Designing an antibody Fv against a polyketide cyclase

The surface this antibody covers is a patch of strands and loops, edged by a helix, on a polyketide cyclase from Pseudomonadota. It mixes exposed backbone with hydrophobic and charged side chains. Nothing here was measured: every structure and outcome is a computed prediction.

Target sequence: MSKAYYSAVLNSPVDHVWNLIRDFNDYPKYIDGVSESRIEDDKRGDETGAVRRFCYGGTWIRQRLTTHSDDRHSFSYAGMDKFPYPMEAERVPAAIDYSGTLNLAPVTEGNLTFVEWFVEFDCPSEDVAPWHDLLMQLIPQWVGSLGRAAEAR

Starting antibody: VH: EVQLVESGGALVQPGRSLRLSCAASGFKVSDYNMHWVRQAPGKGLEWVSGIAAILGKTGYADSVKGRFTISRDNAKNSLYLQVNSLRAEDTALYYCVKEIASEYDSDNYSKAFEYWGQGTLVTVSS VL: DIVMTQFPLSLPVTPGEPASISCRSSQSVLYYDGINLLDWYLQKPGQSPQLLIYLASKRHSGVPDRFSGSGSGTDFTLKISRVEAEDVGVYYCMQSIRRHTFGQGTRLEIK

A model of the two together, with the target as the first chain:
């Protein structure tokens, strides 16, 4: 089990950021590059077991909501399918099994939001470095996109 | 309807530079992997360069690395190839290419070249 | 660098007869979970290439079912069950496991 972890402070109150992300189907509202999303079953976007289907970077992806807590401002998800490496490479790394977690906490000084977003993944040991390097470029962009979306609203 | 229209090909002397353009419609260039593929007169196909939708990471064939630069302009929905230090062996019809969309499981992961433009001709001659 | 070798390089066919084109890679084009990153393209006279088959065996939208692909790893075959006049052109295989490399092409022509 390998982990790519990123955290930042967003210039918005925690409840504002949470309202932006708490619906699992709202991914296009705050992540640049997600072009559309829909819940595949009859579940709500705050209901554990909900499955979102969305397009990111020309790849359709399915993820299941595994934990959701309004009280903790937290949710986690798991990929329904392995995620293939999306980049050109001399040797393309193996597809990964993965899960992600977003946690928010208030920064009471200044009424801001601490956000952490991490992805846990499994792959052969020779593929860990290229996947970790990729995720450490993606997650900061996702957090940056979220921060911009929160400030715009 | 997907359309890819290349332009900017010309007859030039060795050592010169050109900027090839590809105007896309029917999709956002930023959402897909995009490529340039070339075909020398009477010859086969050669991949030249690609740019990934995710992070905009670029790749190049060894024959052009260091001389060519792929880029995109999302506001103009266009793909570009800056071709520098041109050589006679760079003479070719240059195609703009859109990679196929992959499905949401690894059994349908593909990097196939789904749509091709008509090409723009670069001729390098003294 | 993966070399893609096609045979035959020239394929004269009588209309209505089957045709078969082979493609061999110098290294396996298998990706994780048994996915073959191998595609087939047709370039008709005076036209741009068009995608026929991807993932070794999947027909692209609008491709007639007389076209089929098979193979795995290093050896692949494109078959046309009944050649029509509109099938004339140059057929290319392409691998995508390490960048992209095309075969040298197979010229299909009516005899």
């Amino acid at each position: 089990m390998s982990k790519a972890y990123y955290s930042a402070v967003l210039n918005s109150p925690v409840d504002h950021v949470w309202n932006l992300i708490r619906d699992f189907n709202d991914y296009p509202k705050y992540i640049d590059g997600v072009s559309e999303s829909r819940i595949e079953d009859d579940k709500r976007g705050d209901e554990t077991g909900a499955v979102r289907r969305f397009c990111y970077g020309g790849t359709w992806i399915r993820q299941r909501l595994t934990t959701h807590s309004d009280d903790r401002h937290s949710f986690s998800y798991a990929g329904m399918d392995k995620f293939p490496y999306p980049m050109e490479a001399e040797r393309v790394p193996a597809a990964i099994d993965y899960s992600g977690t977003l946690n928010l906490a208030p920064v009471t000084e200044g009424n801001l939001t601490f956000v952490e977003w991490f992805v846990e993944f499994d792959c052969p040991s020779e593929d860990v470095a290229p996947w970790h390097d990729l995720l450490m470029q993606l997650i900061p962009q996702w957090v940056g996109s979220l921060g911009r979306a929160a400030e715009a609203r | 309807e997907v359309q890819l229209v290349e332009s900017g090909g010309a007859l030039v002397q060795p050592g010169r530079s050109l900027r090839l353009s590809c105007a896309a419609s029917g999709f956002k260039v930023s959402d897909y992997n995009m490529h340039w593929v070339r075909q020398a007169p009477g010859k086969g196909l050669e991949w030249v360069s690609g740019i990934a939708a995710i992070l905009g990471k670029t790749g190049y064939a060894d024959s052009v690395k260091g001389r060519f630069t792929i880029s995109r302009d999302n506001a103009k929905n266009s793909l570009y190839l800056q071709v520098n230090s041109l050589r006679a062996e760079d003479t070719a019809l240059y195609y703009c290419v859109k990679e196929i969309a992959s499905e949401y499981d690894s059994d349908n992961y593909s990097k196939a070249f789904e749509y091709w433009g008509q090409g723009t001709l670069v001729t390098v001659s003294s | 660098d993966i070399v893609m070798t096609q045979f035959p390089l020239s394929l004269p066919v009588t209309p209505g007869e089957p045709a078969s084109i082979s493609c061999r890679s110098s290294q396996s084009v298998l990706y994780y979970d048994g996915i073959n990153l191998l595609d087939w393209y047709l370039q008709k006279p005076g036209q741009s290439p068009q995608l026929l088959i991807y993932l070794a065996s999947k027909r692209h939208s609008g491709v007639p079912d007389r076209f089929s692909g098979s193979g795995s790893g290093t050896d692949f075959t494109l078959k046309i069950s009944r050649v029509e006049a509109e099938d004339v052109g140059v057929y290319y295989c392409m691998q995508s496991i390490r960048r992209h490399t095309f075969g040298q092409g197979t010229r299909l022509e009516i005899k």

Antibody residues are marked HC (heavy chain) or LC (light chain) and numbered sequentially along each chain, while unmarked residues belong to the target. Each design is made from, and compared with, the best design so far, which at first is the starting antibody.

What does LC Arg98Phe do in CDR-L3? It is predicted to be neutral and is not kept. The arginine lies against Glu90 and hydrogen-bonds to its backbone. Phenylalanine preserves the contact without the bond, suggesting that this bond adds little.

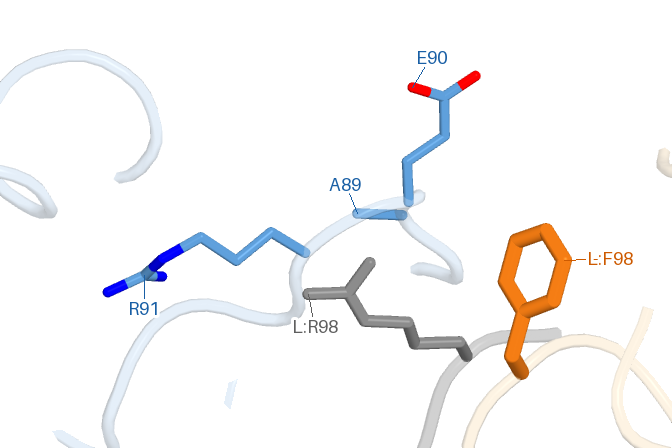
LC Arg98Phe near target Ala89, Glu90 and Arg91, with the old side chain gray, the new one orange and the target's residues blue. Dashes in these pictures mark polar contacts in a single prediction; the text goes by what most predictions agree on, which may be fewer bonds.

How does LC Asp33Ile fare in CDR-L1? Predicted binding is weaker, so the aspartate stays. It only grazes Lys82, and isoleucine finds no lasting contact. A negative charge may suit the neighborhood of that lysine, though so faint a contact is a thin explanation.

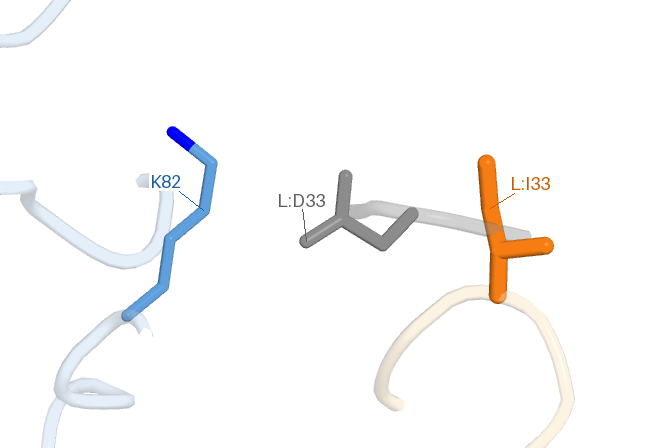
LC Asp33Ile beside target Lys82.

What happens when HC Ala53Asp, HC Ser102Asp and LC Asp33Thr are combined? Predicted binding is far weaker, and the set is dropped. Beforehand, HC Ala53 in CDR-H2 rests on Gly57, HC Ser102 in CDR-H3 bonds backbone to backbone with Gly58 and Trp60, and LC Asp33 skims Lys82. The variant cannot be placed on the target reliably, so its contacts are unknown and no single change can be blamed.

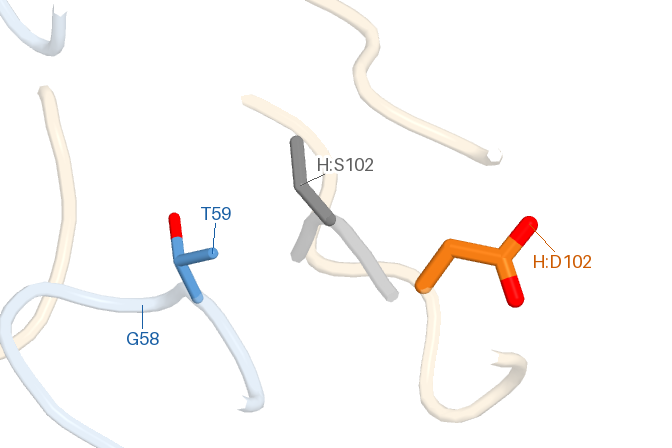
HC Ser102Asp near target Gly58 and Thr59, with the variant laid onto the earlier design's pose.

What is the effect of HC Tyr104His in CDR-H3? It is predicted to be beneficial, and this becomes the best design so far. The tyrosine lies against Arg53, Trp60, Ile61 and Arg62 and shares a backbone hydrogen bond with Trp60, whereas histidine holds no stable contact. Nearby, HC Ala101 now meets Gly58, and HC Glu103 forms a salt bridge with Arg38. The smaller ring may let the loop settle differently, but the contacts do not fully explain the gain.

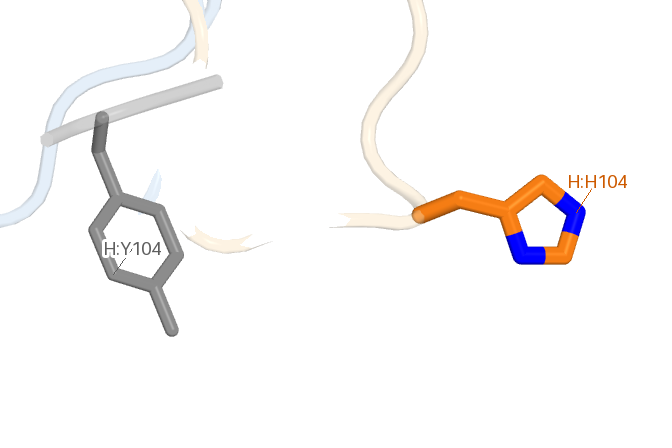
HC Tyr104His, with the old binder laid onto the new pose and no target residue close enough to be drawn.

How does the pair HC Leu55Asn and LC Arg99Asp compare? It is predicted to be strongly deleterious and is discarded. In CDR-H2, leucine covers Gln137, Leu138 and Gln141 on the helix, while asparagine offers only a hydrogen bond to Gln137. In CDR-L3, arginine nestles against Glu88 with a backbone hydrogen bond, while aspartate brings a like charge close to it. Lost hydrophobic cover and charge repulsion could both contribute.

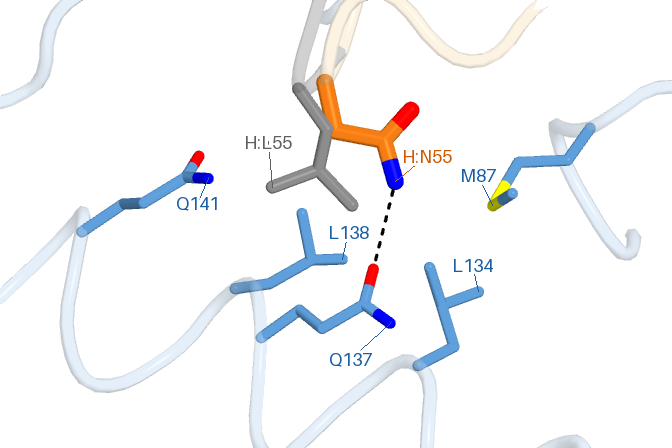
HC Leu55Asn with target Met87, Leu134, Gln137, Leu138 and Gln141.

What follows from HC Tyr32Glu in CDR-H1 with LC Tyr31Asp in CDR-L1? Predicted binding is much weaker, and both tyrosines stay. HC Tyr32 leans on Gly58, and LC Tyr31 touches Val92 and hydrogen-bonds to the backbone of Tyr85 and Pro93. Neither acid maintains a contact. Carboxylates are probably poor matches for backbone carbonyls and nonpolar surface, though the two effects cannot be separated.

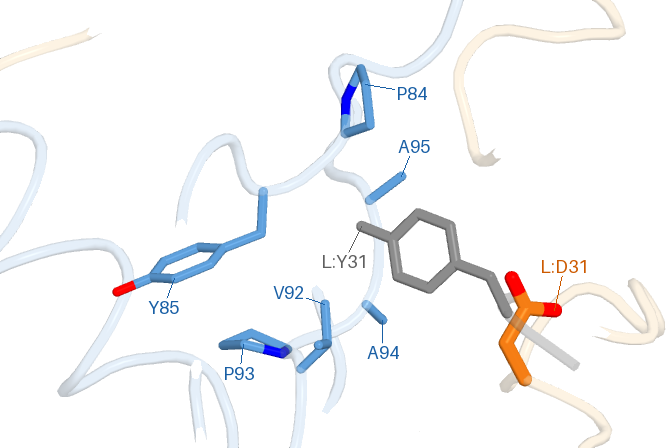
LC Tyr31Asp by target Pro84, Tyr85, Val92 and Pro93.

What do HC Ala101Lys in CDR-H3 and LC Ile97Val in CDR-L3 do together? The pair is predicted to be deleterious and is set aside. Lysine still meets Gly58 but loses the alanine's backbone hydrogen bond to Trp60, and HC Tyr32 comes away from Gly58. LC Ile97 brushes Ala89 and Val92, and valine reaches only the latter. The long lysine may crowd this spot, but it is not tested alone.

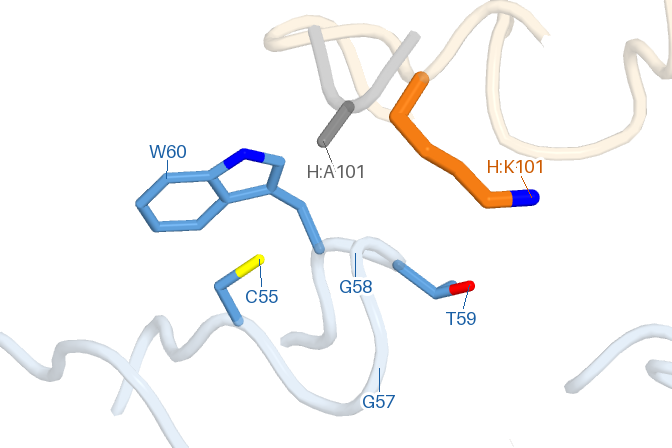
HC Ala101Lys near target Gly57, Gly58, Thr59 and Trp60.

How does a design with HC Asp31Tyr and HC His104Ile fare? Predicted binding is stronger, making it the best design so far. In CDR-H1, tyrosine keeps the aspartate's contact with Ser35 and backbone bond with Gly58, and adds contacts with Asp32 and Gly33, including a hydrogen bond to the Gly33 backbone. Where histidine was unengaged, isoleucine fits against Thr59, Ile61, Phe83 and Pro84 and pairs its backbone with Trp60. A branched hydrophobic side chain plausibly suits that largely nonpolar patch. The pose also shifts, loosening CDR-H2's contact with the helix, and this design alone cannot divide the credit.

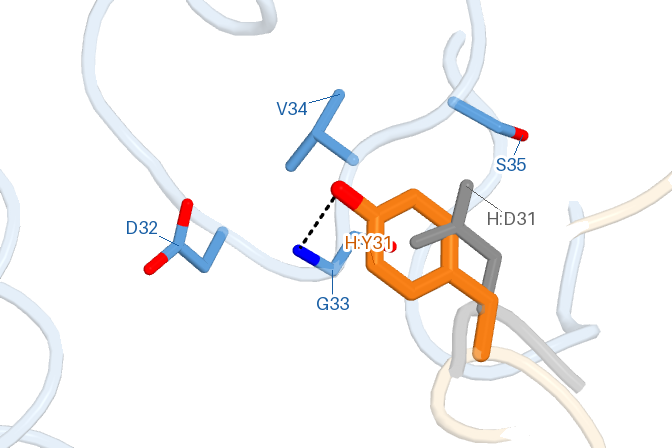
HC Asp31Tyr with target Asp32, Gly33, Val34 and Ser35.

What comes of HC Lys57Ile in CDR-H2 with LC Tyr31His? Predicted binding is about the same, and neither is adopted. Isoleucine settles on Met87, where lysine only skims Met87 and Glu88. Histidine gives up the tyrosine's contacts with Pro84 and Val92 and its hydrogen bond to the Tyr85 backbone. A gain may offset a loss, or neither position may matter much in this pose.

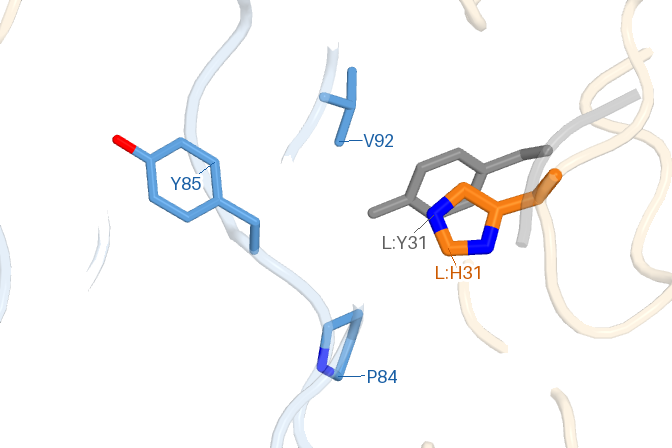
LC Tyr31His near target Pro84, Tyr85 and Val92.

What happens with HC Ala52Lys, HC Ser102Lys and HC Glu103Asp? Together they are predicted to be beneficial, and all are carried forward in the best design so far. In CDR-H2, HC Lys52 reaches the Pro86 backbone with a hydrogen bond, where alanine had no stable partner. In CDR-H3, HC Lys102 keeps the serine's contact with Thr59 and backbone bonds with Gly58 and Trp60. HC Asp103 lies on Trp60 as glutamate did and adds a salt bridge to Arg53. The new polar links may explain the gain, although no change is isolated.

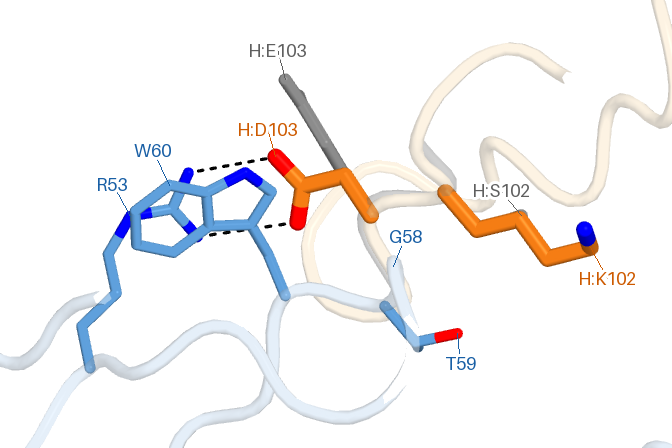
HC Ser102Lys and HC Glu103Asp with target Arg53, Gly58, Thr59 and Trp60.

How do HC Ile54Glu, HC Leu55Ile and LC Tyr32Phe compare as a set? Predicted binding is far weaker, so they are left behind. In CDR-H2, HC Ile54 spans Gly33, Tyr56 and Gly57, and glutamate retains only Tyr56. HC Ile55 keeps the leucine's contacts with Gln137 and Leu138 and adds Met87. In CDR-L1, phenylalanine holds Pro84 but loses Ala95. Placing a charge on an uncharged patch makes the glutamate the likeliest cause, though this is an inference.

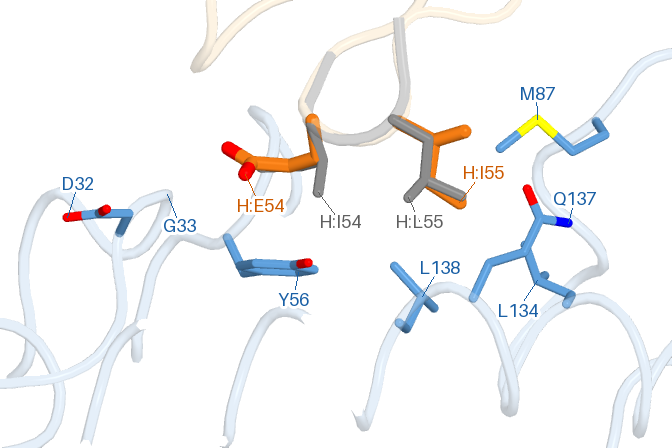
HC Ile54Glu and HC Leu55Ile among target Gly33, Tyr56, Met87, Gln137 and Leu138.

What does HC Asp105Glu do in CDR-H3? The change is predicted to be neutral, and aspartate stays. Both acids form salt bridges with Arg53 and Arg62, and both sit near the like-charged Glu40. The arginine side chains seem flexible enough to accept either length.

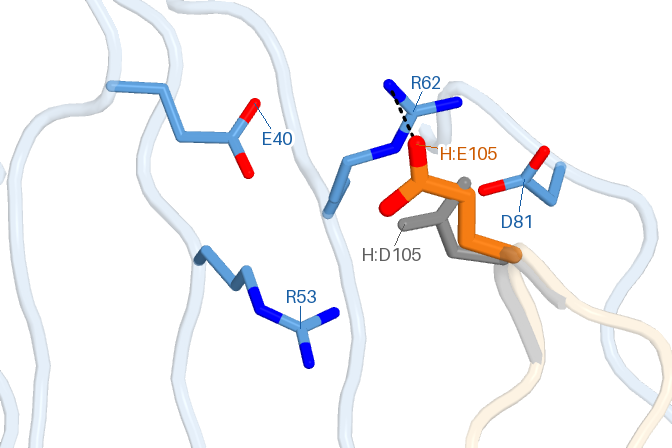
HC Asp105Glu with target Glu40, Arg53, Arg62 and Asp81.

What is the effect of HC Lys111Arg in CDR-H3? Predicted binding is essentially unchanged, and lysine is retained. Arginine loses the salt bridge with Glu88, and the bond from HC Lys52 to Pro86 disappears too. Neither link appears essential, perhaps because water competes for such polar partners.

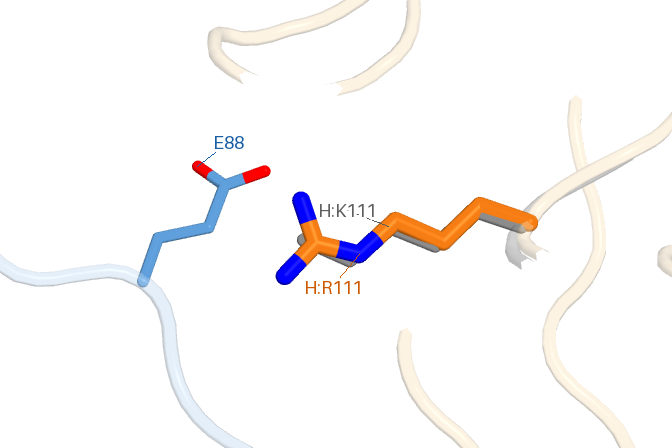
HC Lys111Arg beside target Glu88.

What follows from HC Tyr31Asp with HC Asp105Glu? The pair is predicted to be neutral and is not kept. HC Glu105 again preserves the salt bridges. HC Asp31 loses the tyrosine's contact with Asp32 and hydrogen bond to Gly33, but still touches Gly33 and Ser35 and bonds to the Gly58 backbone. Since HC Asp105Glu is neutral alone, the tyrosine looks dispensable here, which points to HC Ile104 as the likelier source of their earlier joint gain.

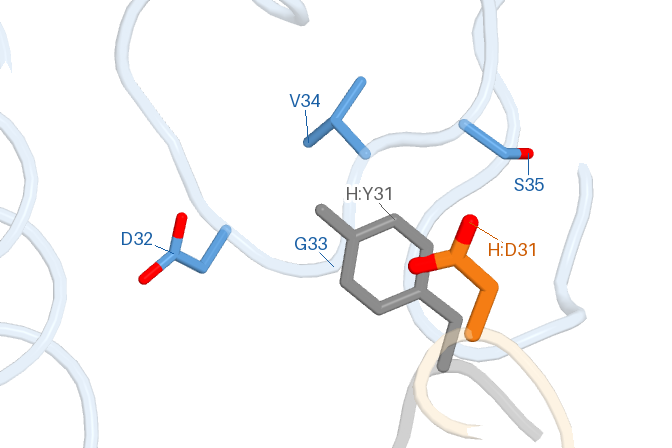
HC Tyr31Asp with target Asp32, Gly33, Val34 and Ser35.

How does a design with HC Ala101Pro, HC Tyr109Leu and LC Arg98Lys fare? Predicted binding hardly differs, and the best design so far stands. In CDR-H3, proline grazes Gly58 and Trp60 just as alanine does, and leucine takes over the tyrosine's contact with Pro84. LC Lys98 loses the arginine's faint touch on Glu90. So little changes at the interface that a similar result makes sense.

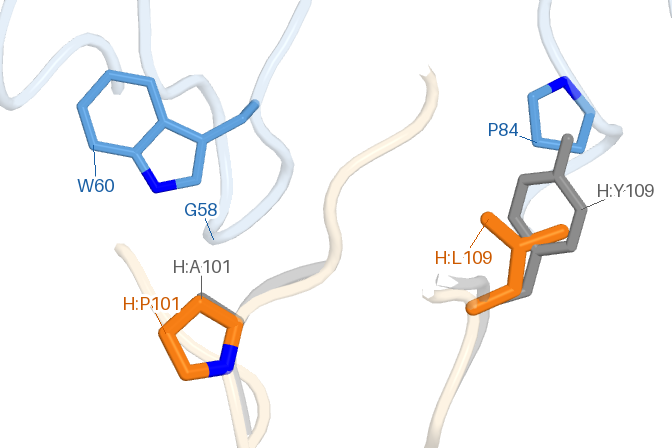
HC Ala101Pro and HC Tyr109Leu near target Gly58, Trp60 and Pro84.

What do HC Asp103Trp, HC Ile104His and HC Asp105Gln do together in CDR-H3? They are predicted to be highly deleterious and are dropped. Tryptophan stays on Trp60 but trades the salt bridge with Arg53 for a backbone hydrogen bond. Histidine only brushes Arg53, abandoning the isoleucine's contacts with Thr59, Asp81, Phe83 and Pro84 and its backbone bond with Trp60. Glutamine touches Asp81 instead of bridging to Arg53 and Arg62. Charge pairing and hydrophobic fit vanish together, and either loss could contribute.

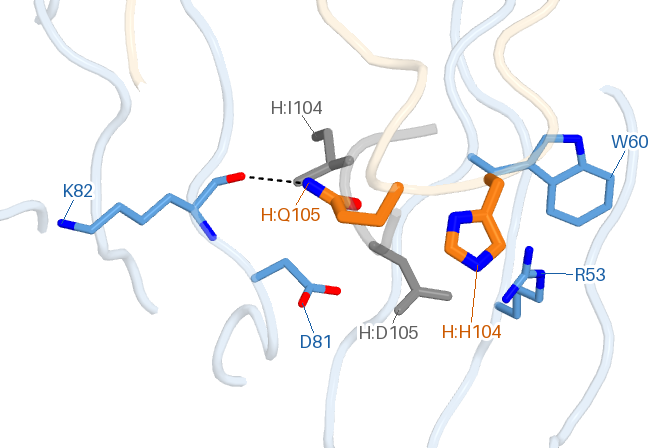
HC Ile104His and HC Asp105Gln near target Arg53, Trp60, Asp81 and Lys82, with the old binder laid onto the new pose.

What does HC Tyr109Leu do alone? It is predicted to be neutral, and tyrosine stays. Leucine rests on Pro84 as the ring does, so nonpolar bulk seems sufficient. HC Tyr31 loses its hydrogen bond to Asp32 at no evident cost.

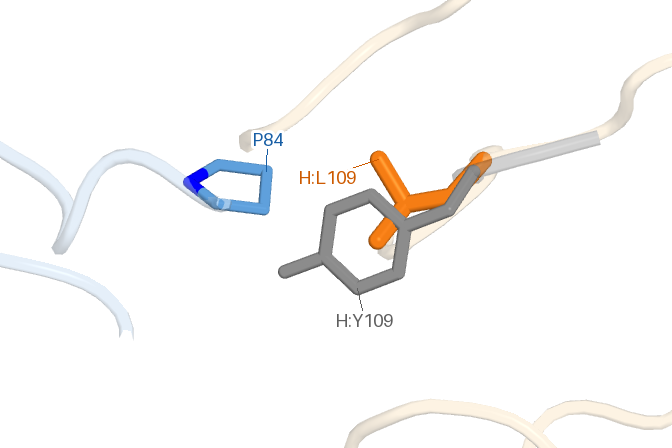
HC Tyr109Leu against target Pro84.

The best design overall carries HC Asp31Tyr, HC Ala52Lys, HC Ser102Lys, HC Glu103Asp and HC Tyr104Ile. Its predicted binding is far stronger than the starting antibody's, and its interface is modelled with confidence.

Final antibody: VH: EVQLVESGGALVQPGRSLRLSCAASGFKVSYYNMHWVRQAPGKGLEWVSGIKAILGKTGYADSVKGRFTISRDNAKNSLYLQVNSLRAEDTALYYCVKEIAKDIDSDNYSKAFEYWGQGTLVTVSS VL: DIVMTQFPLSLPVTPGEPASISCRSSQSVLYYDGINLLDWYLQKPGQSPQLLIYLASKRHSGVPDRFSGSGSGTDFTLKISRVEAEDVGVYYCMQSIRRHTFGQGTRLEIK

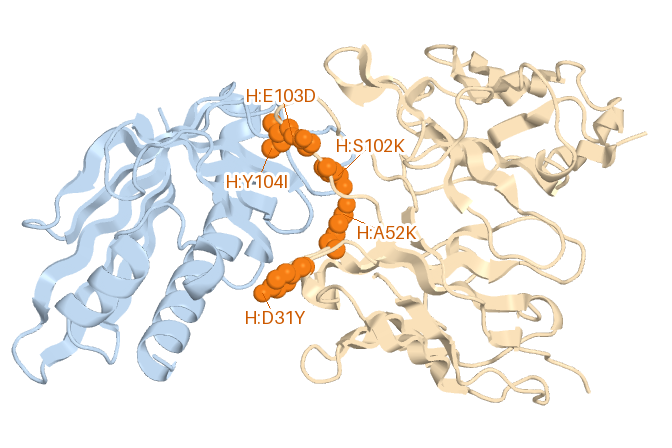
The whole final complex, with the target pale blue, the binder pale orange and the side chains that differ from the start as orange spheres.

On this target, the predictions favor an interface carried by the heavy chain, with HC 102 and HC 104 pairing backbone to backbone along Gly58 and Trp60. They favor isoleucine at HC 104, against Phe83 and Pro84, flanked by acids at HC 103 and HC 105 that face Arg53 and Arg62. Either aspartate or glutamate serves at HC 105. In CDR-H2, they favor hydrophobic side chains at HC 54, over Tyr56 and Gly57, and at HC 55, on the helix. Lysines at HC 52 and HC 102 belong to the best design, but their separate value is unknown. HC 31, HC 109, HC 111 and LC 98 tolerate the alternatives tried.

The predictions disfavor isoleucine at LC 33. On the less direct evidence of combined changes, they also disfavor stripping the acids and isoleucine from CDR-H3, lysine at HC 101, asparagine at HC 55, an acid at LC 99 beside Glu88, and acids at HC 32, HC 53, HC 54, HC 102 or LC 31, where the target offers mostly backbone and uncharged surface.